The target is a bacterial GIY-YIG domain-containing protein.

Target sequence: MDLHLKWHQPLSLTDDSANNGVYAVNLDPIPSTPGIYIFLRVHGATAECLYVGKANKLKERVKTQLNNSKLMQGIKNADAGKRRLLFGEFVPKKGQQQKNLLTIERTLIRHYLSIGDQLLNIKGTGLVKNSVSSERPVLKKFIPRVIYFEK

Starting minibinder sequence: MKIEFPDNITAEEFEDKMVKMIKYLVDKGLITEKQERALYRFTAAMVQYMEEEAEKEEEEKEQ

Here is the predicted structure of the unmutated complex.
């Protein structure tokens, strides 16, 4: 099975404290289509994933999440860097459905956990149940200490 | 406008209905910007809660 995403250019999160919020983003370029959204921080040449989510309607879900006070405060309190929103549209192939978004979301969460990013996602035991671990990870970029997988 | 909330509503169905209701109220000038934000905050909190509960139930079935 091959699940395909069409990623778009990252959007910048801007301060929204004047409107009694935390962050705002330009919603206009975000389609109301199924996909994945990622909140991240960029510091120099480094990017860290902060949160991975799925949506049946990306634009609407992003607007909802900008009003998730706990999540927005968590993003604000993360380490240094510019806060950005990345989104990818799910382009289903014949026989694929929006339920496959859960598979995509869980795969991406496992990927960023394996890289060592500090995710704000509340993780179930099933996300981290199966792993390959390596001793002496001297080349961290090449061999992560732990790689999570779906059984 | 009538909005129905089924007993087995999913988090995404709940969000869709809430967002449609909020957009309608804003479009008709029936709520303020403060009220709109309060409804979105409520929606976000409920969606998070419902998704967390669904994940717990899914994990219990796998055991």
């Amino acid at each position: 099975m091959d699940l395909h995403l069409k990623w778009h250019q990252p959007l910048s999160l801007t301060d929204d404290s004047a409107n009694n919020g935390v962050y705002a983003v330009n919603l206009d370029p975000i389609p109301s289509t199924p996909g994945i959204y990622i909140f991240l921080r960029v510091h120099g040449a480094t990017a860290e994933c902060l949160y991975v989510g799925k949506a049946n309607k990306l634009k609407e879900r992003v607007k909802t999440q900008l009003n998730n006070s706990k999540l927005m405060q968590g993003i604000k309190n993360a380490d240094a860097g510019k806060r950005r929103l990345l989104f990818g549209e799910f382009v289903p192939k014949k026989g694929q459905q929006q339920k496959n978004l859960l598979t995509i979301e869980r795969t991406l969460i496992r990927h960023y956990l394996s890289i060592g990013d500090q995710l704000l996602n509340i993780k179930g035991t099933g996300l981290v149940k199966n792993s390959v671990s390596s001793e002496r990870p001297v080349l961290k970029k090449f061999i992560p200490r732990v790689i999570y997988f779906e059984k | 406008m009538k909005i129905e909330f089924p007993d087995n509503i999913t988090a995404e169905e709940f969000e869709d209905k809430m967002v449609k209701m909020i957009k309608y109220l804003v479009d008709k000038g029936l709520i303020t910007e403060k009220q709109e934000r309060a409804l979105y905050r409520f929606t976000a909190a409920m969606v998070q809660y419902m998704e967390e509960e669904a994940e717990k139930e899914e994990e219990e079935k796998e055991q």

Every structure and outcome described here comes from structure prediction, and none from a binding measurement.

## Variant 1: position 15

E15N causes a large predicted loss of affinity. In the starting design, E15 on the binder's first helix lies against the target's R61 and T64, forming a salt bridge with the arginine and a hydrogen bond with the threonine. Asparagine is shorter and neutral, and the variant cannot be placed reliably on the target. Losing the charge partner of R61 is a plausible cause.

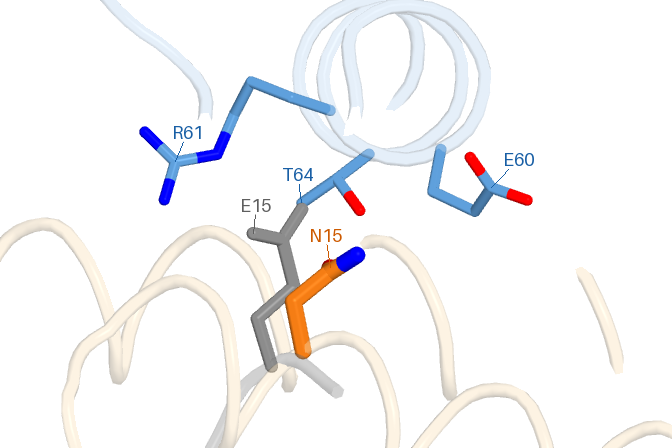
E15N near the target's E60, R61 and T64, overlaid on the earlier pose, with the old side chain gray, the new one orange and target residues blue. Here and below, any dashes link polar atoms that lie close in one sampled model; the description keeps to bonds found in a majority of the models.

## Variant 2: positions 15, 37 and 52

With E15M/R37K/E52S, predicted binding is much weaker. Methionine cannot form a salt bridge with the target's R61. Lysine keeps the charge of R37 but lacks its branched guanidinium group, which pairs with the target's D16 and hydrogen-bonds to N67 and the N19 backbone. E52 had rested against the target's I122. No dependable binding mode emerges, and the effects cannot be separated.

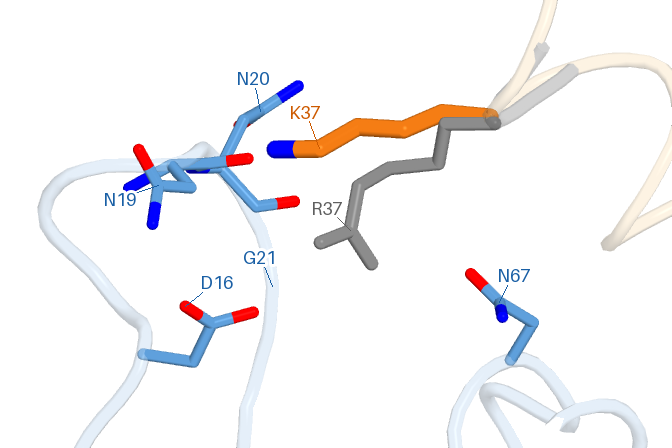
R37K overlaid on the earlier pose, near the target's D16, N19, N20 and N67.

## Variant 3: position 51

Predicted affinity decreases with E51T. From the binder's second helix, E51 forms a salt bridge with the target's R61, whereas the short, neutral threonine makes no lasting contact. This single change suggests that R61 benefits from an acidic partner here.

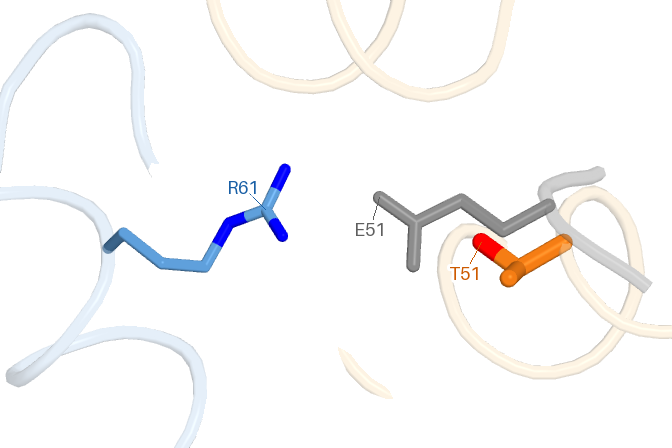
E51T beside the target's R61.

## Variant 4: positions 40, 41 and 55

Y40F/R41E/E55R brings a large predicted loss. Y40 lies against the target's K63 and N67, R41 touches N67 and hydrogen-bonds to the N20 backbone, and E55 hydrogen-bonds to the G124 backbone. Removing a hydroxyl and reversing both charges leaves the binder's placement uncertain, with no single change identifiable as the cause.

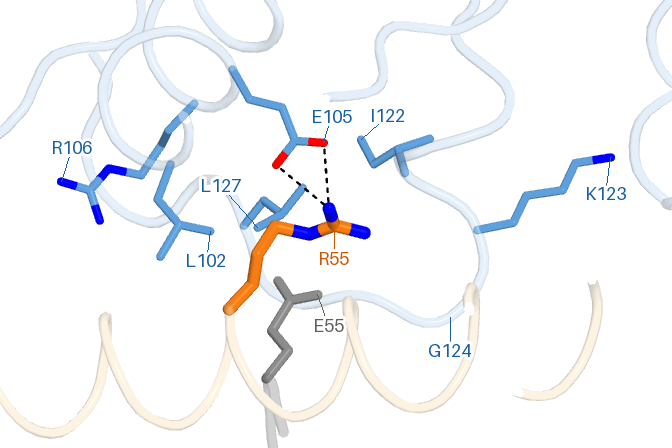
E55R among target residues including R106, I122 and G124.

## Variant 5: positions 12 and 40

Predicted affinity falls sharply for E12R/Y40F. E12 forms a salt bridge with the target's K54 and a hydrogen bond with N56, so an arginine here may be repelled by the lysine. The model finds no convincing arrangement, however, and Y40F could also contribute.

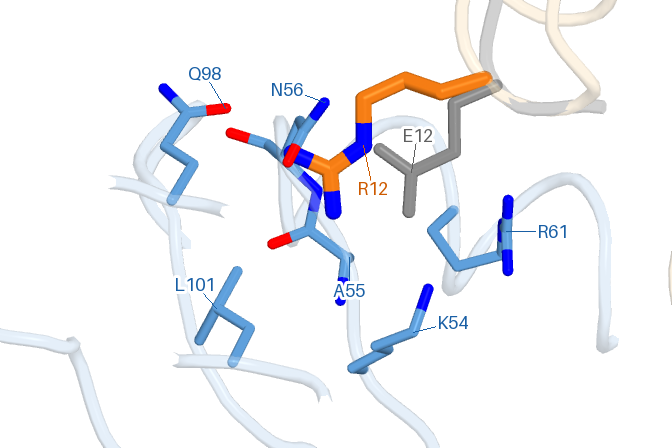
E12R overlaid on the earlier pose, near the target's K54, N56 and R61.

## Variant 6: position 48

Q48D gives a predicted gain in affinity. Both glutamine and aspartate hydrogen-bond to the target's N68, so the contacts alone do not explain it. A charged acceptor on a shorter, less flexible side chain may make a better bond. This variant replaces the starting design as the best design so far.

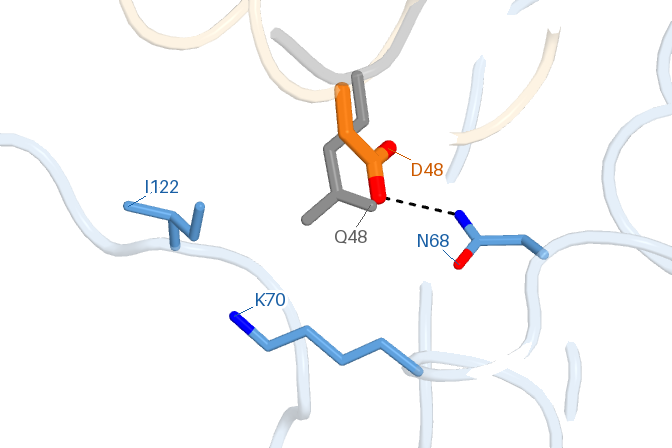
Q48D with the target's N68, K70 and I122.

## Variant 7: positions 40, 51 and 55

Y40W/E51K/E55D makes predicted binding much weaker. Tryptophan still sits against the target's K63 and N67, but K51 puts a positive charge near K54 and R61, where glutamate had paired with the arginine. In the best design so far, E55 reaches the target's R106, a salt bridge that the shorter aspartate loses. The binder's E59 also leaves G124. Repulsion at position 51 would fit the result of E51T, although it is not isolated here.

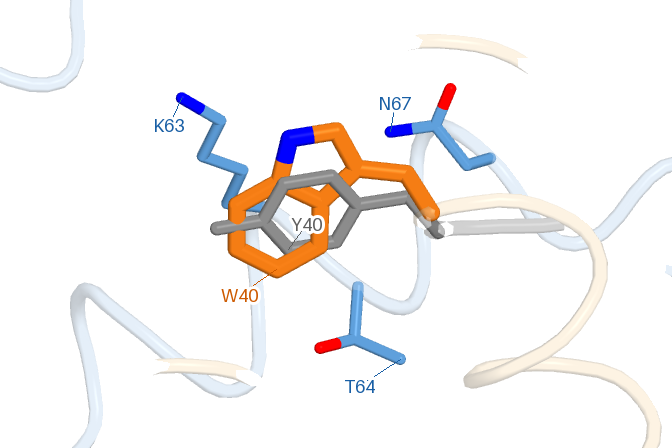
Y40W against the target's K63, T64 and N67.

## Variant 8: positions 37 and 40

R37F/Y40F produces a large predicted loss, and the complex is no longer modelled with confidence. A phenyl ring can reproduce neither the salt bridge from R37 to the target's D16 nor its hydrogen bonds to N19 and N67. That may account for the result, though Y40F is again present.

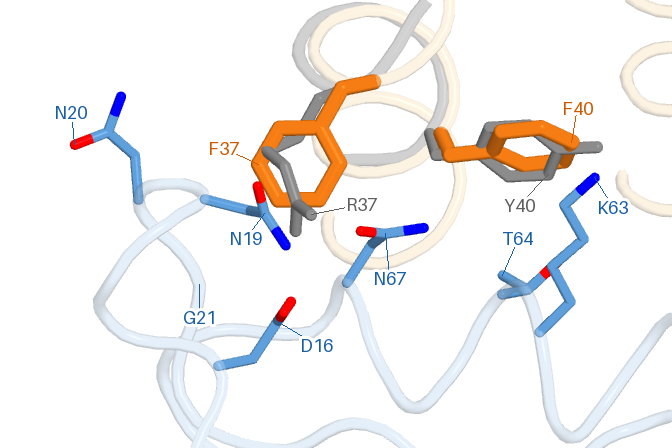
R37F and Y40F near the target's D16, N19, K63 and N67.

## Variant 9: positions 12 and 16

Predicted affinity decreases steeply with E12L/D16S. The binder's E12 and D16 pair with the target's K54 and K57, respectively. Leucine only grazes K54 and N56, and serine finds no regular partner. This basic patch appears to prefer acidic neighbours on the first helix.

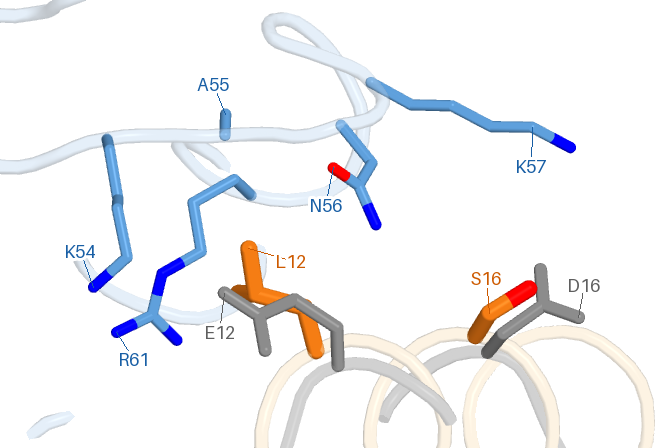
E12L and D16S facing the target's K54, N56, K57 and R61.

## Variant 10: position 40

For Y40L, the predicted loss is large. Leucine contacts the target's K63 and N67 just as tyrosine does. Elsewhere, the binder's E12 gains a hydrogen bond to N56, and its K23 loses a salt bridge with the target's E60. The smaller side chain may seat the helices differently in this background, but the contacts do not clearly explain so large an effect.

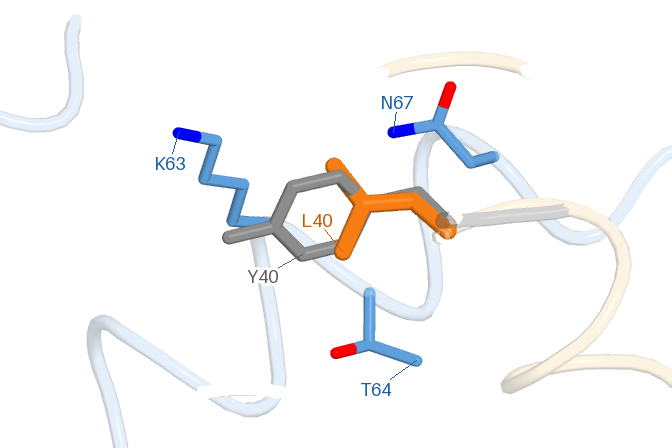
Y40L beside the target's K63, T64 and N67.

## Variant 11: positions 19, 48 and 59

V19F/D48Q/E59Y weakens predicted binding. F19 presses against the target's E60 and K63, where valine had only brushed E60 and T64. Y59 hydrogen-bonds to T125 and lies along it and G126, while Q48 keeps the bond to N68. Despite added contacts, the binder's K23, E36 and R37 lose their salt bridges with the target's E60, K63 and D16. The variant also undoes the favorable Q48D, so the aromatic residues need not be responsible.

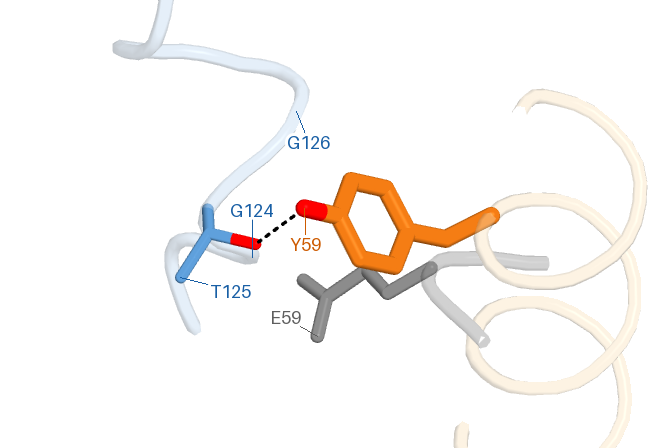
E59Y near the target's G124, T125 and G126.

## Variant 12: positions 12, 16 and 41

E12K/D16E/R41K leads to a large drop in predicted affinity, with no trustworthy placement of the binder. D16E and R41K preserve charge but alter the side chains facing the target's K57 and N20. E12K replaces the partner of the target's K54 with another lysine. As with E12R, repulsion is a reasonable but unproven explanation.

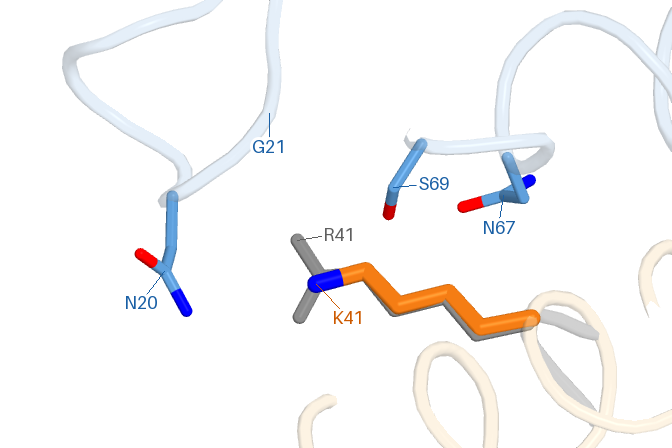
R41K overlaid on the earlier pose, near the target's N20, G21, N67 and S69.

## Variant 13: positions 16 and 36

Predicted binding is far weaker with D16E/E36T. The binder's E16 keeps the salt bridge to the target's K57, while T36 gives up the one to K63 and gains nothing in return. Leaving K63 without its acidic partner may matter, but so may the extra length at position 16.

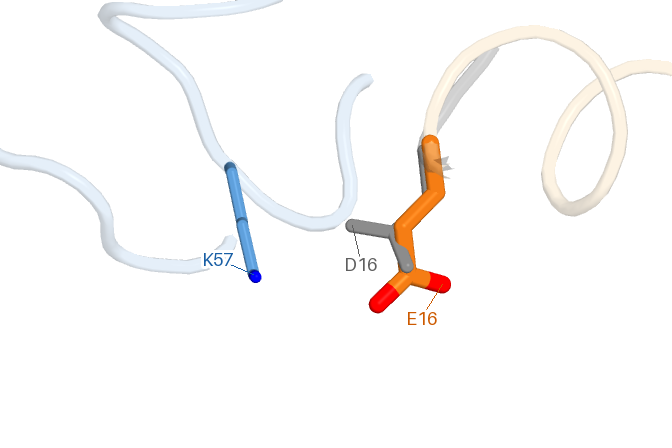
D16E with the target's K57.

## Variant 14: positions 12 and 15

Predicted affinity increases with E12D/E15N. D12 forms a salt bridge with the target's R61, where E12 had paired with K54, and it nestles against N56, hydrogen-bonding to its backbone. N15 keeps a hydrogen bond to T64 and adds one to the E60 backbone. The binder's D16, V19 and T43 settle against the target's K57, E60 and T64, although K23 and E36 lose their salt bridges.

E15N alone caused a large predicted loss in the starting design. Here D12 seems to take over the pairing with R61, and the shorter side chains may let the helix sit closer. D48 is also present now, so the comparison is imperfect. Both changes are carried forward.

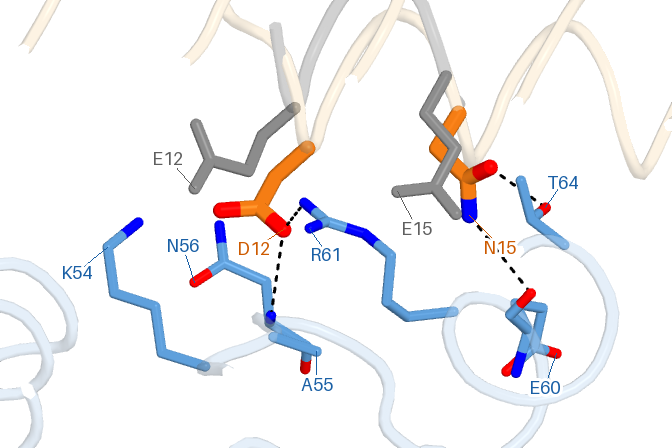
E15N and E12D among the target's K54, N56, E60, R61 and T64.

## Variant 15: positions 23, 40 and 41

K23D/Y40L/R41Q yields a predicted gain. K23 has no stable partner in the best design so far, whereas D23 forms a salt bridge with the target's K63, and the binder's E36 regains its own. L40 stays against K63 and N67, and Q41 keeps the N67 contact without the bond to N20. N15 gains contact with the target's R61, while V47 loses it and D12 releases the N56 backbone.

Leucine at position 40, unfavorable alone in an earlier background, is thus acceptable in this one. Acidic partners around K63 may explain the gain, but no change is tested separately here. The whole set joins the best design so far.

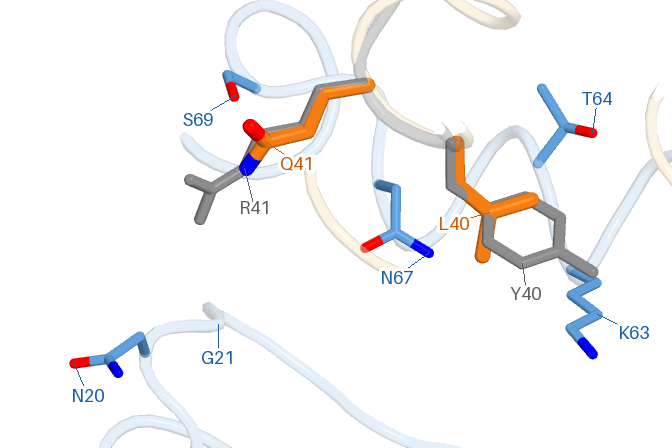
Y40L and R41Q near the target's N20, K63 and N67.

## Variant 16: positions 37, 40 and 48

With R37I/L40F/D48N, predicted affinity decreases greatly. Isoleucine only skims the target's N19 and N67, giving up the arginine's salt bridge and hydrogen bonds. F40 retains the contacts with K63 and N67, but N48 loses the bond to N68. The binder's D12 gains contacts with A55 and N56 while losing a salt bridge to K54, and E36 parts from K63. The lost polar interactions probably contribute, in unknown proportions.

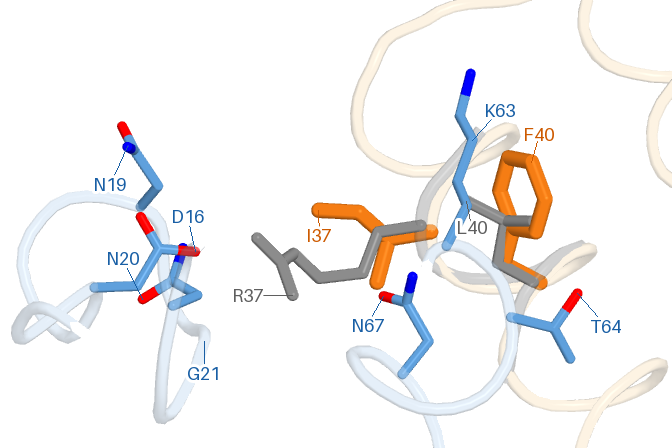
R37I and L40F near the target's D16, N19, K63 and N67.

## Variant 17: positions 3 and 8

I3V/N8D leaves predicted affinity essentially unchanged. Both positions lie in the binder's opening loop and make no persistent target contact before or after. E55 gains a contact with the target's G124 without evident benefit, and the changes are not kept.

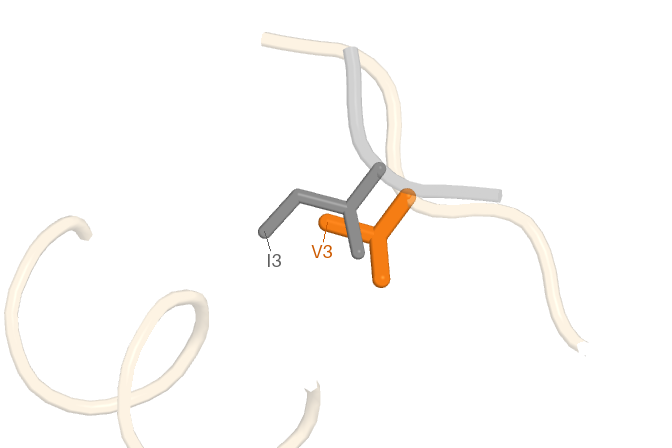
I3V, with no target residue close enough to show.

## Variant 18: positions 33 and 46

Predicted binding stays about the same with E33P/M46K. These positions on the second helix do not engage the target with either the old or the new residues, which probably explains why such different chemistry is tolerated. Neither change is retained.

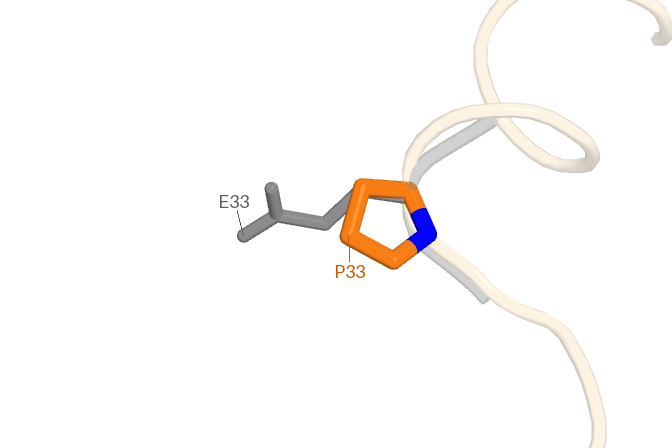
E33P, with no target residue near enough to draw.

## Variant 19: positions 12, 15 and 21

D12E/N15Q/M21L results in a large predicted loss. E12 touches the target's A55 and N56 but lacks the salt bridges that D12 makes with K54 and R61. Q15 hydrogen-bonds to R61 in place of the E60 backbone and T64. Position 21 stays out of contact. The binder's D16 pairs with K57 but also approaches the like-charged E60, and A44 replaces T43 against T64. An extra methylene at both 12 and 15 appears to disturb the fit of the shorter pair.

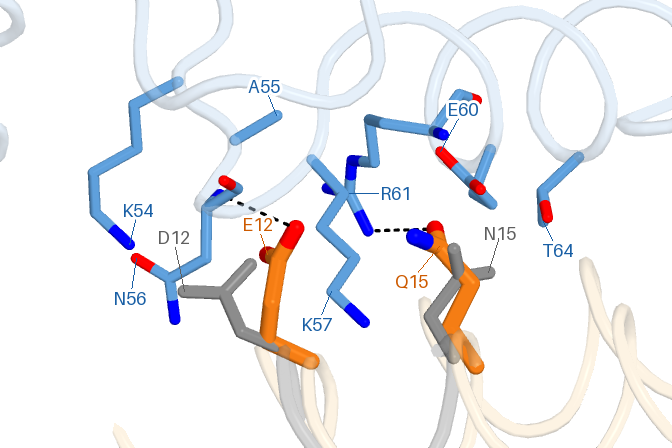
D12E and N15Q among the target's K54, N56, E60, R61 and T64.

## The final design

Variant 15 is the best design overall. It carries E12D/E15N/K23D/Y40L/R41Q/Q48D, has a confidently modelled interface and is predicted to bind much more strongly than the starting design.

Final sequence: MKIEFPDNITADEFNDKMVKMIDYLVDKGLITEKQERALLQFTAAMVDYMEEEAEKEEEEKEQ

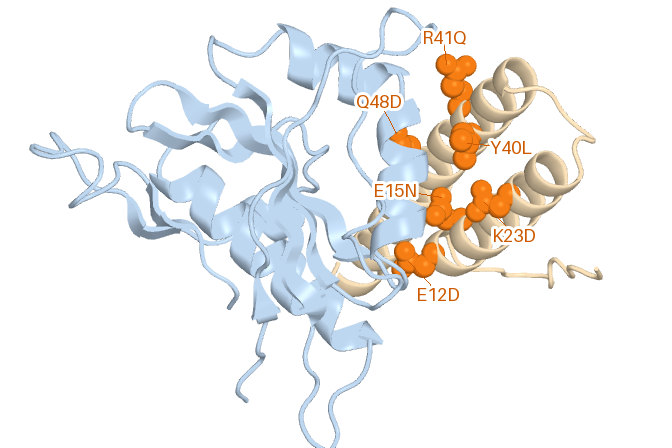
The final complex, with the target pale blue, the binder pale orange and side chains that differ from the start shown as orange spheres.

## What this target wants from a binder

The predictions favor acidic side chains facing the target's basic residues: the binder's D12 at K54 and R61, E51 at R61, D16 beside K57, and D23 and E36 at K63. With aspartate at position 12, a short polar residue, asparagine, suits position 15, where it reaches T64 and the E60 backbone.

On the second helix, they favor arginine at 37, which links the target's D16, N19 and N67, and aspartate over glutamine at 48, opposite N68. The binder's L40 and Q41 cover N67, the small T43 and A44 fit against T64 and N68, and E55 and E59 hydrogen-bond to the backbone of G124 and T125.

Designs are predicted to bind more weakly when they put a positive charge at 12 or 51, replace R37, or lengthen D12 and N15, although most of this evidence comes from combined changes. Changes at the noncontacting positions 3, 8, 33 and 46 offer no predicted benefit. E15N and Y40L are best used together with their accompanying changes, since each gives a large predicted loss alone in an earlier background yet belongs to the final design.